# Fitting a minibinder to yeast Csm2, side chain by side chain

A tyrosine on a helix of Csm2, Chromosome segregation in meiosis protein 2 from Saccharomyces cerevisiae, offers a broad aromatic ring for a partner to lean on. Our starting design, a 71-residue minibinder, lays its first strand against that ring and the hydrophobic surface nearby.

Target sequence: MEYEDLELITIWPSPTKNKLCQFIKQNLSKEHVVTQLFFIDATSSFPLSQFQKLVPPTLPENVRIYENIRINTCLDLEELSAITVKLLQILSMNKINAQRGTEDAVTEPLKIILYINGLEVMFRNSQFKSSPQRSHELLRDTLLKLRVMGNDENENASIRTLLEFPKEQLLDYYLKKNNNTRTSSVRSKRRRIKNGDSLAEYIWKYYADSLFE

Starting binder: MKILLVIQERGKISAVIRNEDGTVIQLRPDNTLEYLGSYSSSSEASLRRFEEYQKNKEEFIKEIEENIDKF

Computed backbone of the complex, before any changes:
């Protein structure tokens, strides 16, 4: 998958470490563009050892890839919201510089991949710190802001959001995907008593544009 | 030194560092150093430089932490 294949908000169910590392290498190694990865993580899951094997930091050509990775520990929605404000500032500054500085025509376009892992942990922690209602509002406002930021791209800067969820949190999606098989039964319908109970299914229903498999 | 990548979690640090002598070293969360290689020159010279970093590990880690604060 390339950056250009990402929509405003894309869900990535249960990527393997190898697939994640290949995705990062492929996108951050492109020439004539600066691709930055913001890896926002509640569960300390960045695959550093496997990434080092694929992208050895001892090779000079790989230094640029490493310099464009930012790993942030993020434990709740308040922290995530602060990161989105910082990203908006980055995009806004880039837009202002592009309008002024046509003399920087050799400046490469900026592409930001916002990768969020553990959003359900962040949501749960925010509910614990404040209230379910306030946390839901903050989640909605943050996701809508990310959609607006992704939709307001220019020649010199853009952002795409990629949400990692365990595929077990997308049970309704996968049951519908398999409905053409005889495994779709009455018992499966009874087990799906309440639609949208998981955060992943809620986001798939209301905010995400695509699902990467 | 130049910090290539840092992961901080609950007071523990994992970092990949490039030194000006060309050695590339990983600091692990348990405060061990791993030599990853060198981009500049001979293996023997690079390993001797790594051995010196190991010998002065406490001072080297302190320097890494100072550079991470500016990162």
């Amino acid at each position: 998958m390339e950056y250009e294949d990402l929509e405003l908000i894309t869900i990535w169910p249960s990527p393997t470490k190898n697939k994640l590392c290949q995705f990062i290498k492929q996108n951050l190694s492109k020439e004539h563009v600066v691709t930055q990865l913001f890896f926002i993580d509640a569960t300390s899951s960045f695959p550093l050892s496997q990434f080092q094997k694929l992208v050895p930091p001892t090779l000079p050509e790989n230094v640029r890839i490493y310099e464009n990775i930012r790993i942030n520990t993020c434990l709740d929605l308040e922290e995530l919201s602060a990161i989105t404000v910082k990203l908006l500032q980055i995009l806004s500054m880039n837009k202002i510089n592009a309008q002024r500085g046509t003399e920087d025509a050799v400046t490469e376009p900026l592409k930001i991949i916002l990768y969020i892992n553990g959003l359900e942990v962040m949501f749960r922690n925010s509910q614990f710190k404040s209230s379910p209602q306030r946390s839901h509002e903050l989640l909605r406002d943050t996701l809508l802001k990310l959609r607006v930021m992704g939709n307001d791209e220019n020649e010199n800067a853009s952002i795409r959001t990629l949400l990692e969820f365990p595929k077990e949190q997308l049970l309704d999606y996968y049951l519908k995907k398999n409905n053409n098989t005889r495994t779709s039964s009455v018992r499966s319908k009874r087990r799906r008593i309440k639609n949208g109970d998981s955060l992943a299914e809620y986001i798939w229903k209301y905010y995400a544009d695509s699902l990467f498999e | 030194m130049k910090i290539l990548l840092v992961i901080q979690e609950r007071g523990k640090i994992s970092a990949v560092i490039r030194n000006e002598d060309g050695t590339v070293i990983q600091l692990r969360p348990d405060n061990t150093l791993e030599y990853l290689g060198s981009y500049s020159s001979s293996s023997e010279a690079s390993l001797r430089r790594f051995e010196e970093y190991q010998k002065n590990k406490e001072e080297f880690i302190k320097e890494i932490e100072e550079n991470i604060d500016k990162f």

All structures and changes in binding here come from computer prediction, with nothing measured at the bench. Each variant mutates the template, meaning the best binder so far, and is compared with it.

## The first strand and its neighbours

Binder Leu5, on the first strand, nestles among the target's Leu48, Tyr66 and Ile71. With L5W, predicted affinity is much lower. The model cannot place the binder reliably, perhaps because tryptophan's rigid rings do not fit a space that suits leucine.

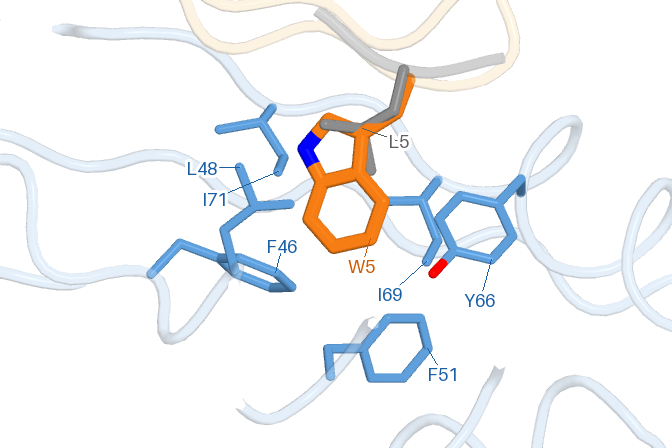
L5W, with the old side chain in gray, the new one in orange, and target Phe46, Leu48, Phe51, Tyr66, Ile69 and Ile71 in blue. Throughout, dashed lines are the polar contacts of just the one model drawn; a bond that most other predictions lack is treated as absent in the text.

The next variant combines L4N, L5V and V6L. On either side of binder Leu5, Leu4 rests on target Tyr66 and Val6 grazes target Ile71. Predicted affinity falls steeply, and no dependable pose emerges. Trading the leucines for a polar and a shorter side chain probably removes hydrophobic contact, though the effects cannot be separated here.

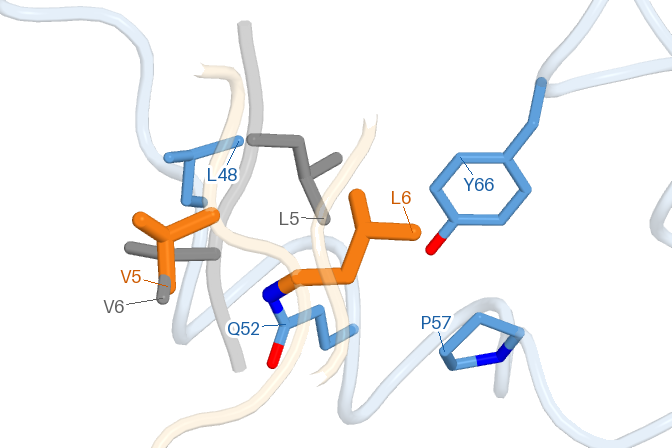
L5V and V6L near target Leu48, Gln52, Pro57 and Tyr66, with the old binder laid onto the new pose.

L4A and V6L come together with V24I, on the third strand. Binder Leu4 meets target Tyr66, Val6 skims target Ile71, and Val24 lies against target Pro57 and Thr58. The result is a far lower predicted affinity, with the binder's position uncertain. Alanine may be too short to cover the tyrosine, but any of the mutations could contribute.

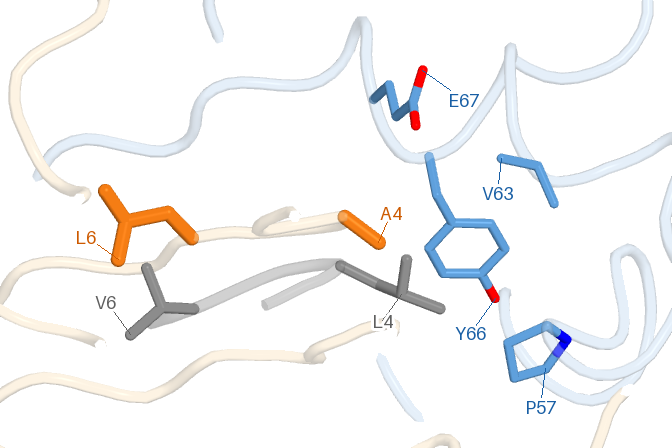
L4A and V6L with target Pro57, Val63, Tyr66 and Glu67.

Another variant carries I7M, E9S and Q26L. Binder Ile7 touches target Phe46 and Ile71, while binder Glu9 and Gln26 hydrogen-bond to target Ser44 and Gln52, respectively. Predicted affinity is about the same, so the template stays.

Binder Met7 now meets target Ser44 and Phe46, Ser9 keeps the bond to Ser44, and Leu26 just brushes target Leu48. New hydrogen bonds join the backbone of binder Gln8 to target Ser44, and binder Arg18 to the backbone of target Pro57, while binder Tyr39 leaves target Pro60. Gains and losses may cancel.

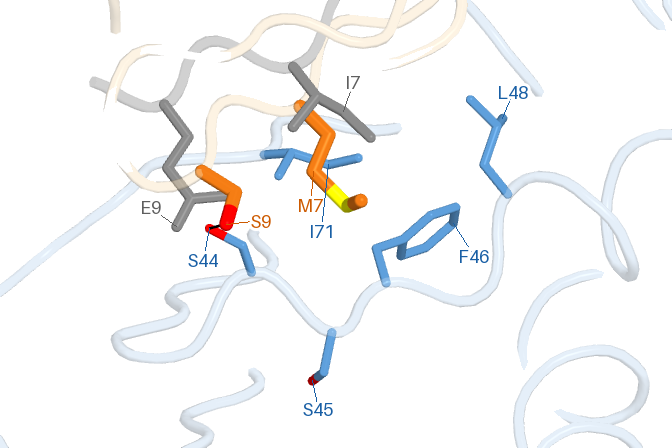
I7M and E9S with target Ser44, Ser45, Phe46, Leu48 and Ile71.

V24L lengthens the binder side chain that sits on Pro57 and Thr58 in a target loop. Predicted affinity drops sharply. There is no trustworthy pose to inspect, but the sheet may lie too close to this loop to admit a leucine.

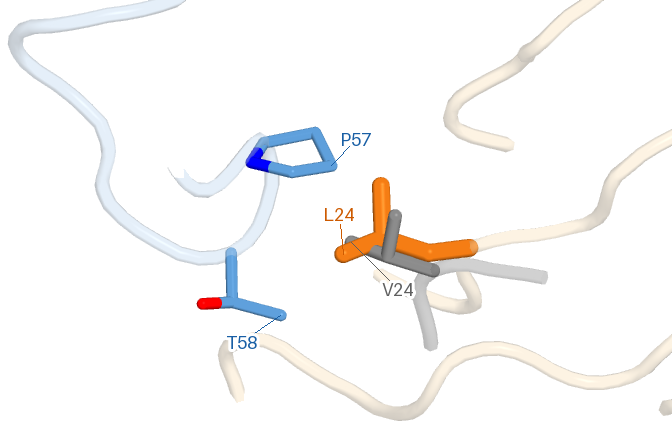
V24L beside target Pro57 and Thr58.

V6L now appears alone, replacing a valine at the fringe of target Ile71. Predicted affinity is lower, and the docking becomes uncertain. So slight a contact does not explain the loss, although valine's preference for strands might matter.

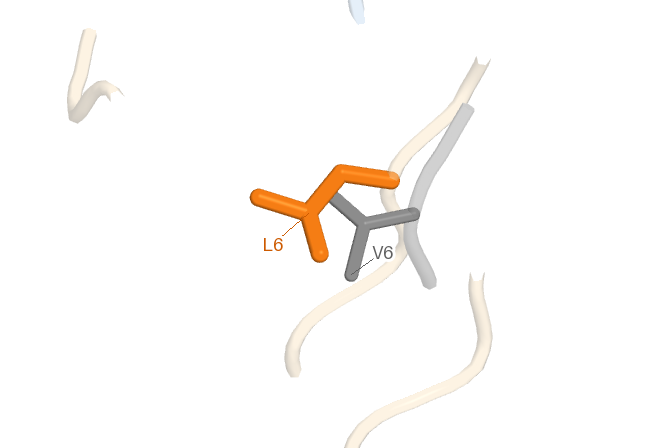
V6L, with no target residue close enough to draw.

I7V trims one carbon from the isoleucine that reaches target Phe46 and Ile71. This variant has a much lower predicted affinity and no settled pose. Since the longer methionine is tolerated, at least alongside other mutations, the position seems to need reach.

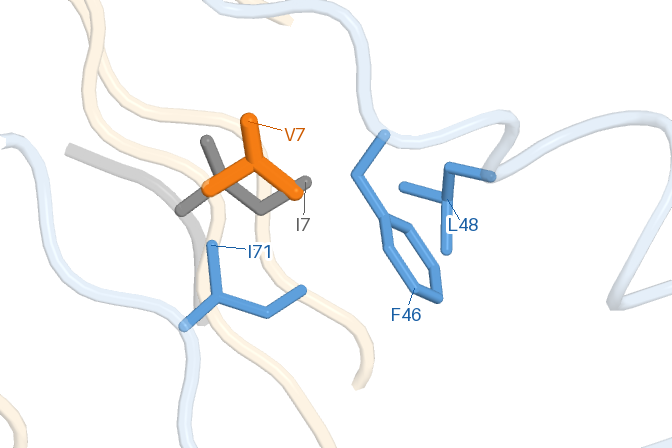
I7V with target Phe46, Leu48 and Ile71.

L5M is joined by V16Q and R18W on the second strand. In the template, Leu5 fills the hydrophobic patch by target Tyr66, Val16 rests on target Pro57, and Arg18 lightly touches target Val63. Predicted affinity is far lower, and the model is unsure where the binder goes. A floppier side chain, a polar amide facing proline and a bulky ring are all plausible causes.

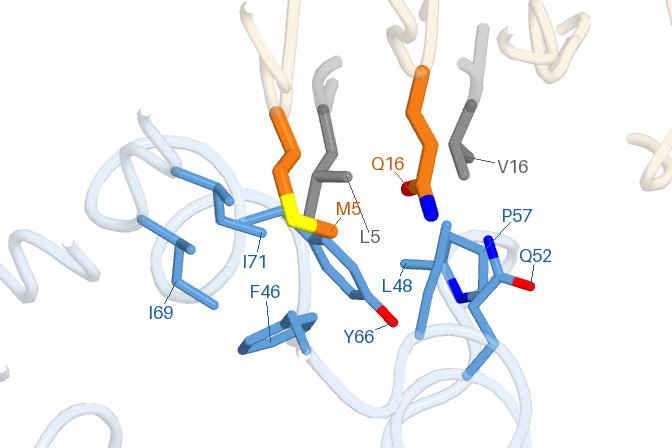
L5M and V16Q with target Phe46, Leu48, Gln52, Pro57, Tyr66, Ile69 and Ile71.

L5F puts an aromatic ring in place of the leucine among target Leu48, Tyr66 and Ile71. A large loss of predicted affinity follows, with no reliable placement. As with tryptophan, being hydrophobic is apparently insufficient without leucine's size and shape.

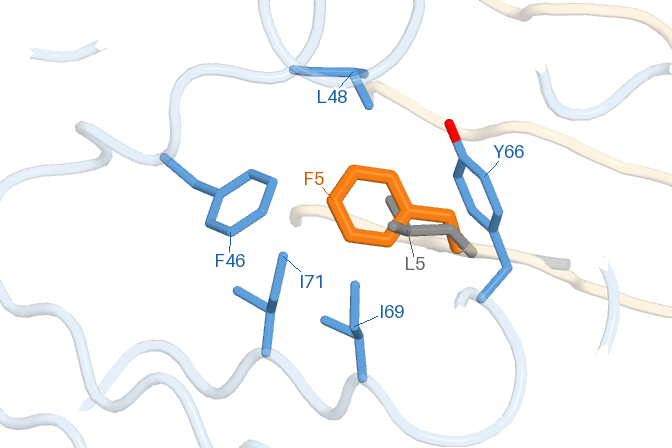
L5F with target Phe46, Leu48, Tyr66, Ile69 and Ile71.

## Along the target from Gln52 to Tyr66

Q26Y replaces the third-strand glutamine that hydrogen-bonds to target Gln52. Predicted affinity comes out much lower, and the pose is unresolved. The earlier variant containing Leu26 gives up that bond with little net effect, so the ring's bulk is the likelier problem.

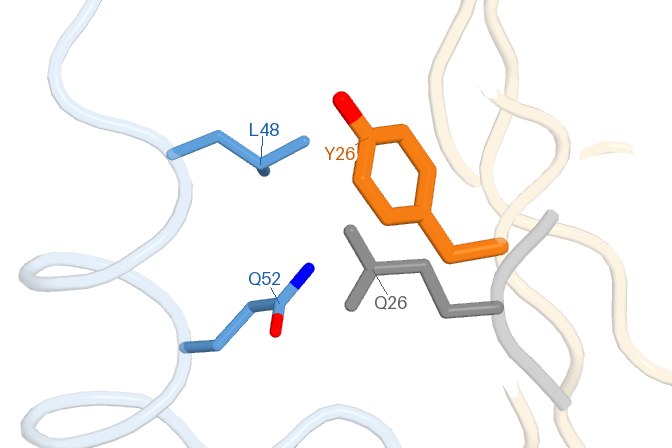
Q26Y beside target Leu48 and Gln52.

V24I, on its own, adds a carbon to the valine against target Pro57 and Thr58. Predicted affinity is far lower, with no convincing arrangement of the chains. Isoleucine keeps valine's branching near the backbone yet fares like leucine, which suggests a tight size limit.

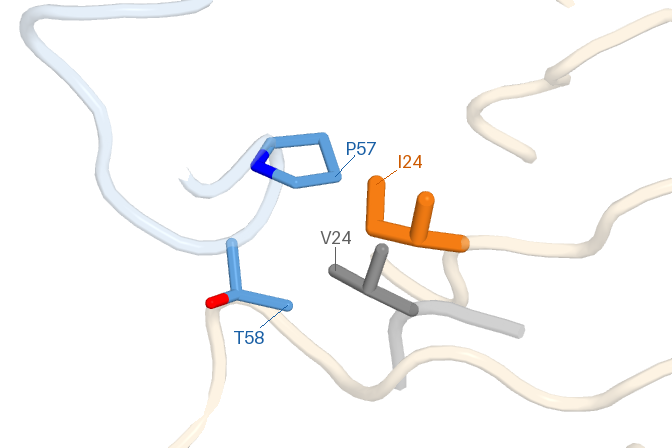
V24I beside target Pro57 and Thr58.

Q26V swaps the partner of target Gln52 for a small hydrophobic residue. Predicted affinity hardly moves, and the mutation is not kept. Binder Val26 only grazes Gln52, so the hydrogen bond looks dispensable. Elsewhere, binder Leu5 gains target Phe46, and binder Glu9 presses on target Ser44 but nears the like-charged Asp41. Packing is lost between binder Lys2 and target Glu67, and between binder Tyr39 and target Pro60.

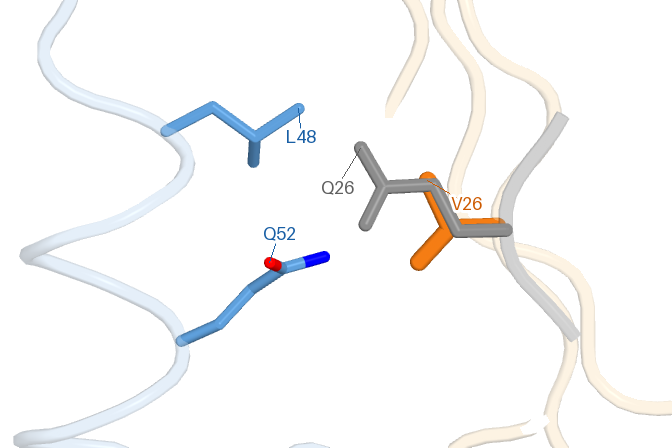
Q26V beside target Leu48 and Gln52.

L4F exchanges the leucine on target Tyr66 for a phenylalanine. Predicted affinity goes down, and the model offers no firm pose. Aromatic rings can pair well, but this spot may lack the room or the angle for it.

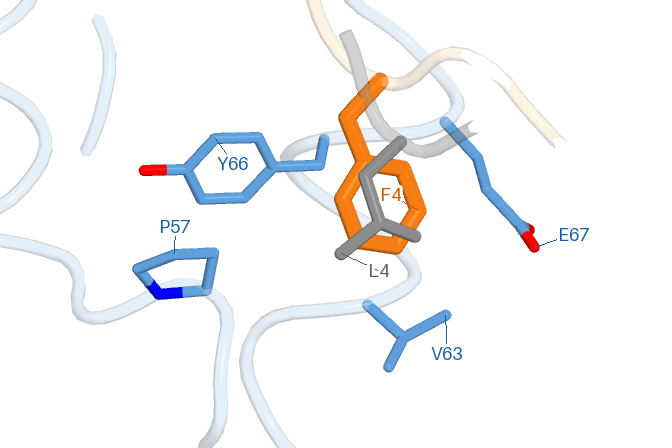
L4F with target Pro57, Val63, Tyr66 and Glu67.

## The rim of the interface and the binder's tail

Y35L changes a fourth-strand tyrosine that has no lasting contact with the target. Predicted affinity is higher, and this variant becomes the template. Binder Leu35 makes no steady contact either, and binder Lys2 stops packing against target Glu67. The contacts do not explain the gain, which may arise within the binder's own fold.

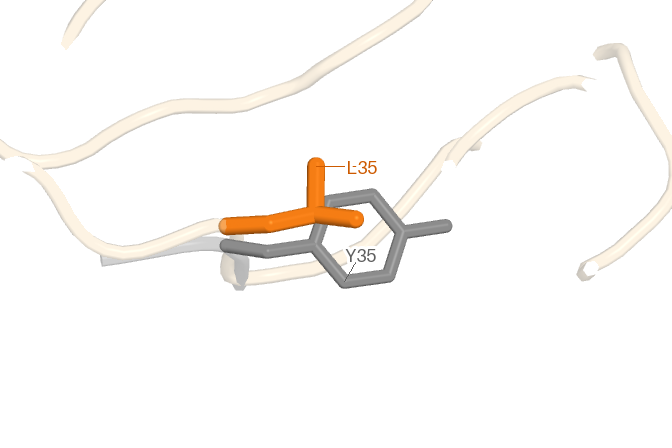
Y35L, with no target residue near enough to show.

On this template, Q26N shortens the amide side chain bonded to target Gln52. Predicted affinity is essentially unchanged, so the template keeps glutamine. Binder Asn26 makes the same bond, as its similar chemistry would suggest. Binder Lys2, Leu5 and Glu9 pick up packing with target Glu67, Ile69 and Thr73, respectively, to no evident benefit.

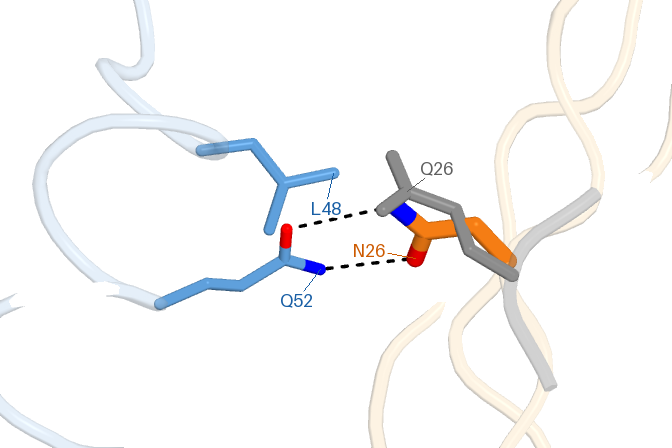
Q26N beside target Leu48 and Gln52.

Q26N returns with N19F on the second strand and E52K in the binder's first helix. Of the old residues, only Gln26 steadily engages the target, at Gln52. Predicted affinity rises, and all three mutations enter the template.

Binder Asn26 holds the hydrogen bond, while Phe19 and Lys52 find no regular target partner. Binder Leu5 gains target Ile69, binder Val16 gains target Leu48, and binder Arg18 bonds to the backbone of target Pro57, though binder Phe71 loses target Arg70. Because Q26N alone is neutral, the other mutations probably contribute indirectly, but neither can be singled out.

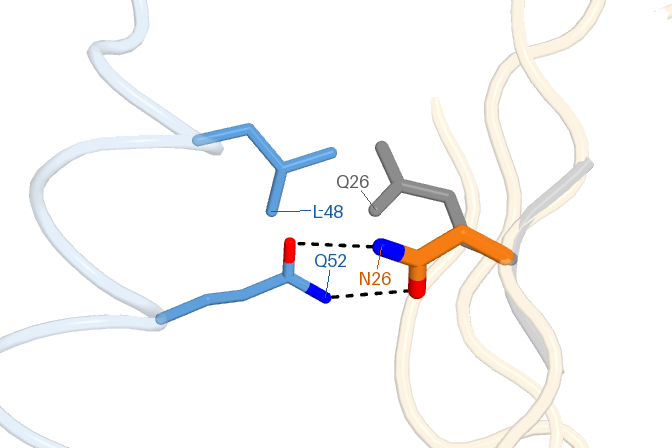
Q26N in the combined variant, with target Leu48 and Gln52.

F71L alters the binder's terminal residue, which lies against target Phe38, Asn72, Ile83, Lys86, Leu87 and Ile90 and makes a backbone hydrogen bond to Lys86. Predicted affinity stays about level, and phenylalanine is retained. Leucine loses target Leu87 and Ile90 but keeps the rest, which may be enough. Meanwhile, binder Ile7 gains target Leu48, and binder Glu9 bonds to target Thr73 while approaching the negative Asp41.

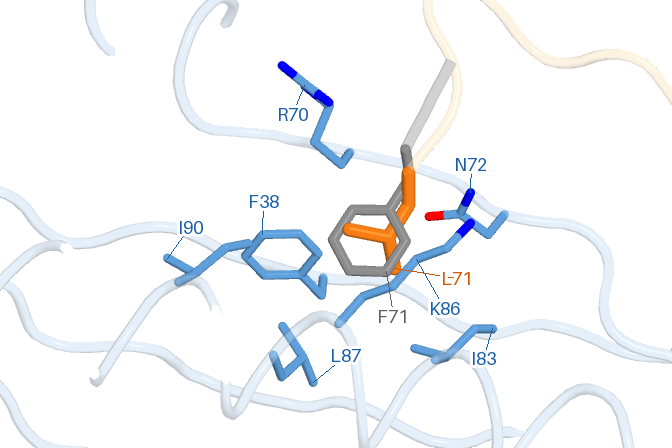
F71L with target Phe38, Arg70, Asn72, Ile83, Lys86, Leu87 and Ile90.

T23S removes a methyl group from a third-strand threonine with no consistent target contact. Predicted affinity is higher, and the mutation is kept. Binder Ser23 also lacks a steady partner, so the contacts leave this unexplained. A subtle adjustment of neighbouring Val24 is one possibility.

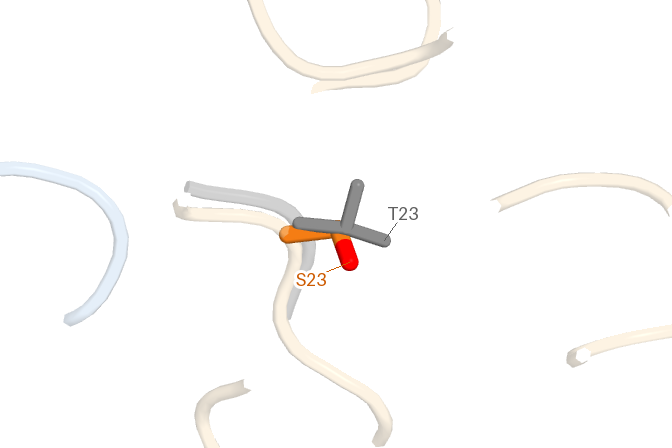
T23S, with no target residue within drawing range.

## The whole interface

The best design overall carries N19F, T23S, Q26N, Y35L and E52K. Its predicted affinity is much higher than the starting binder's, and its interface is modelled with moderate confidence.

Final binder: MKILLVIQERGKISAVIRFEDGSVINLRPDNTLELLGSYSSSSEASLRRFEKYQKNKEEFIKEIEENIDKF

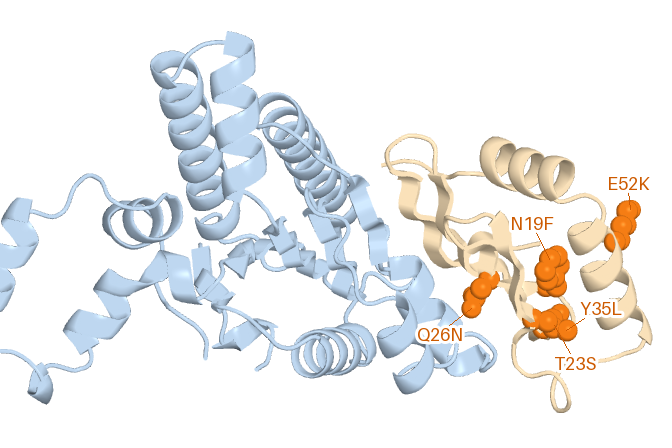
The final complex, with the target in pale blue, the binder in pale orange, and side chains that differ from the start as orange spheres.

The predictions favor a binder sheet with closely fitted aliphatic side chains. Leu4 covers target Pro57, Val63 and Tyr66; Leu5 sits among target Leu48, Tyr66, Ile69 and Ile71; and Ile7 reaches target Phe46 and Ile71. Binder Val16, Val24 and Leu36 gather around target Pro57. At binder position 71, either phenylalanine or leucine suits the patch around target Phe38 and Ile83.

Polar contacts frame this core. Binder Lys2 forms a salt bridge with target Glu67, the backbone of binder Gln8 bonds to target Thr73, binder Glu9 bonds to target Ser44, and binder Arg18 bonds to the target backbone at Pro57 and Thr58. Binder position 26 accepts an amide or a modest aliphatic side chain.

The predictions argue against aromatic rings at binder positions 4, 5 and 26, against enlarging Val6 or Val24, and against shortening Ile7. They favor preserving that core and exploring the positions around it, since every gain in predicted affinity here includes a mutation with no steady target contact.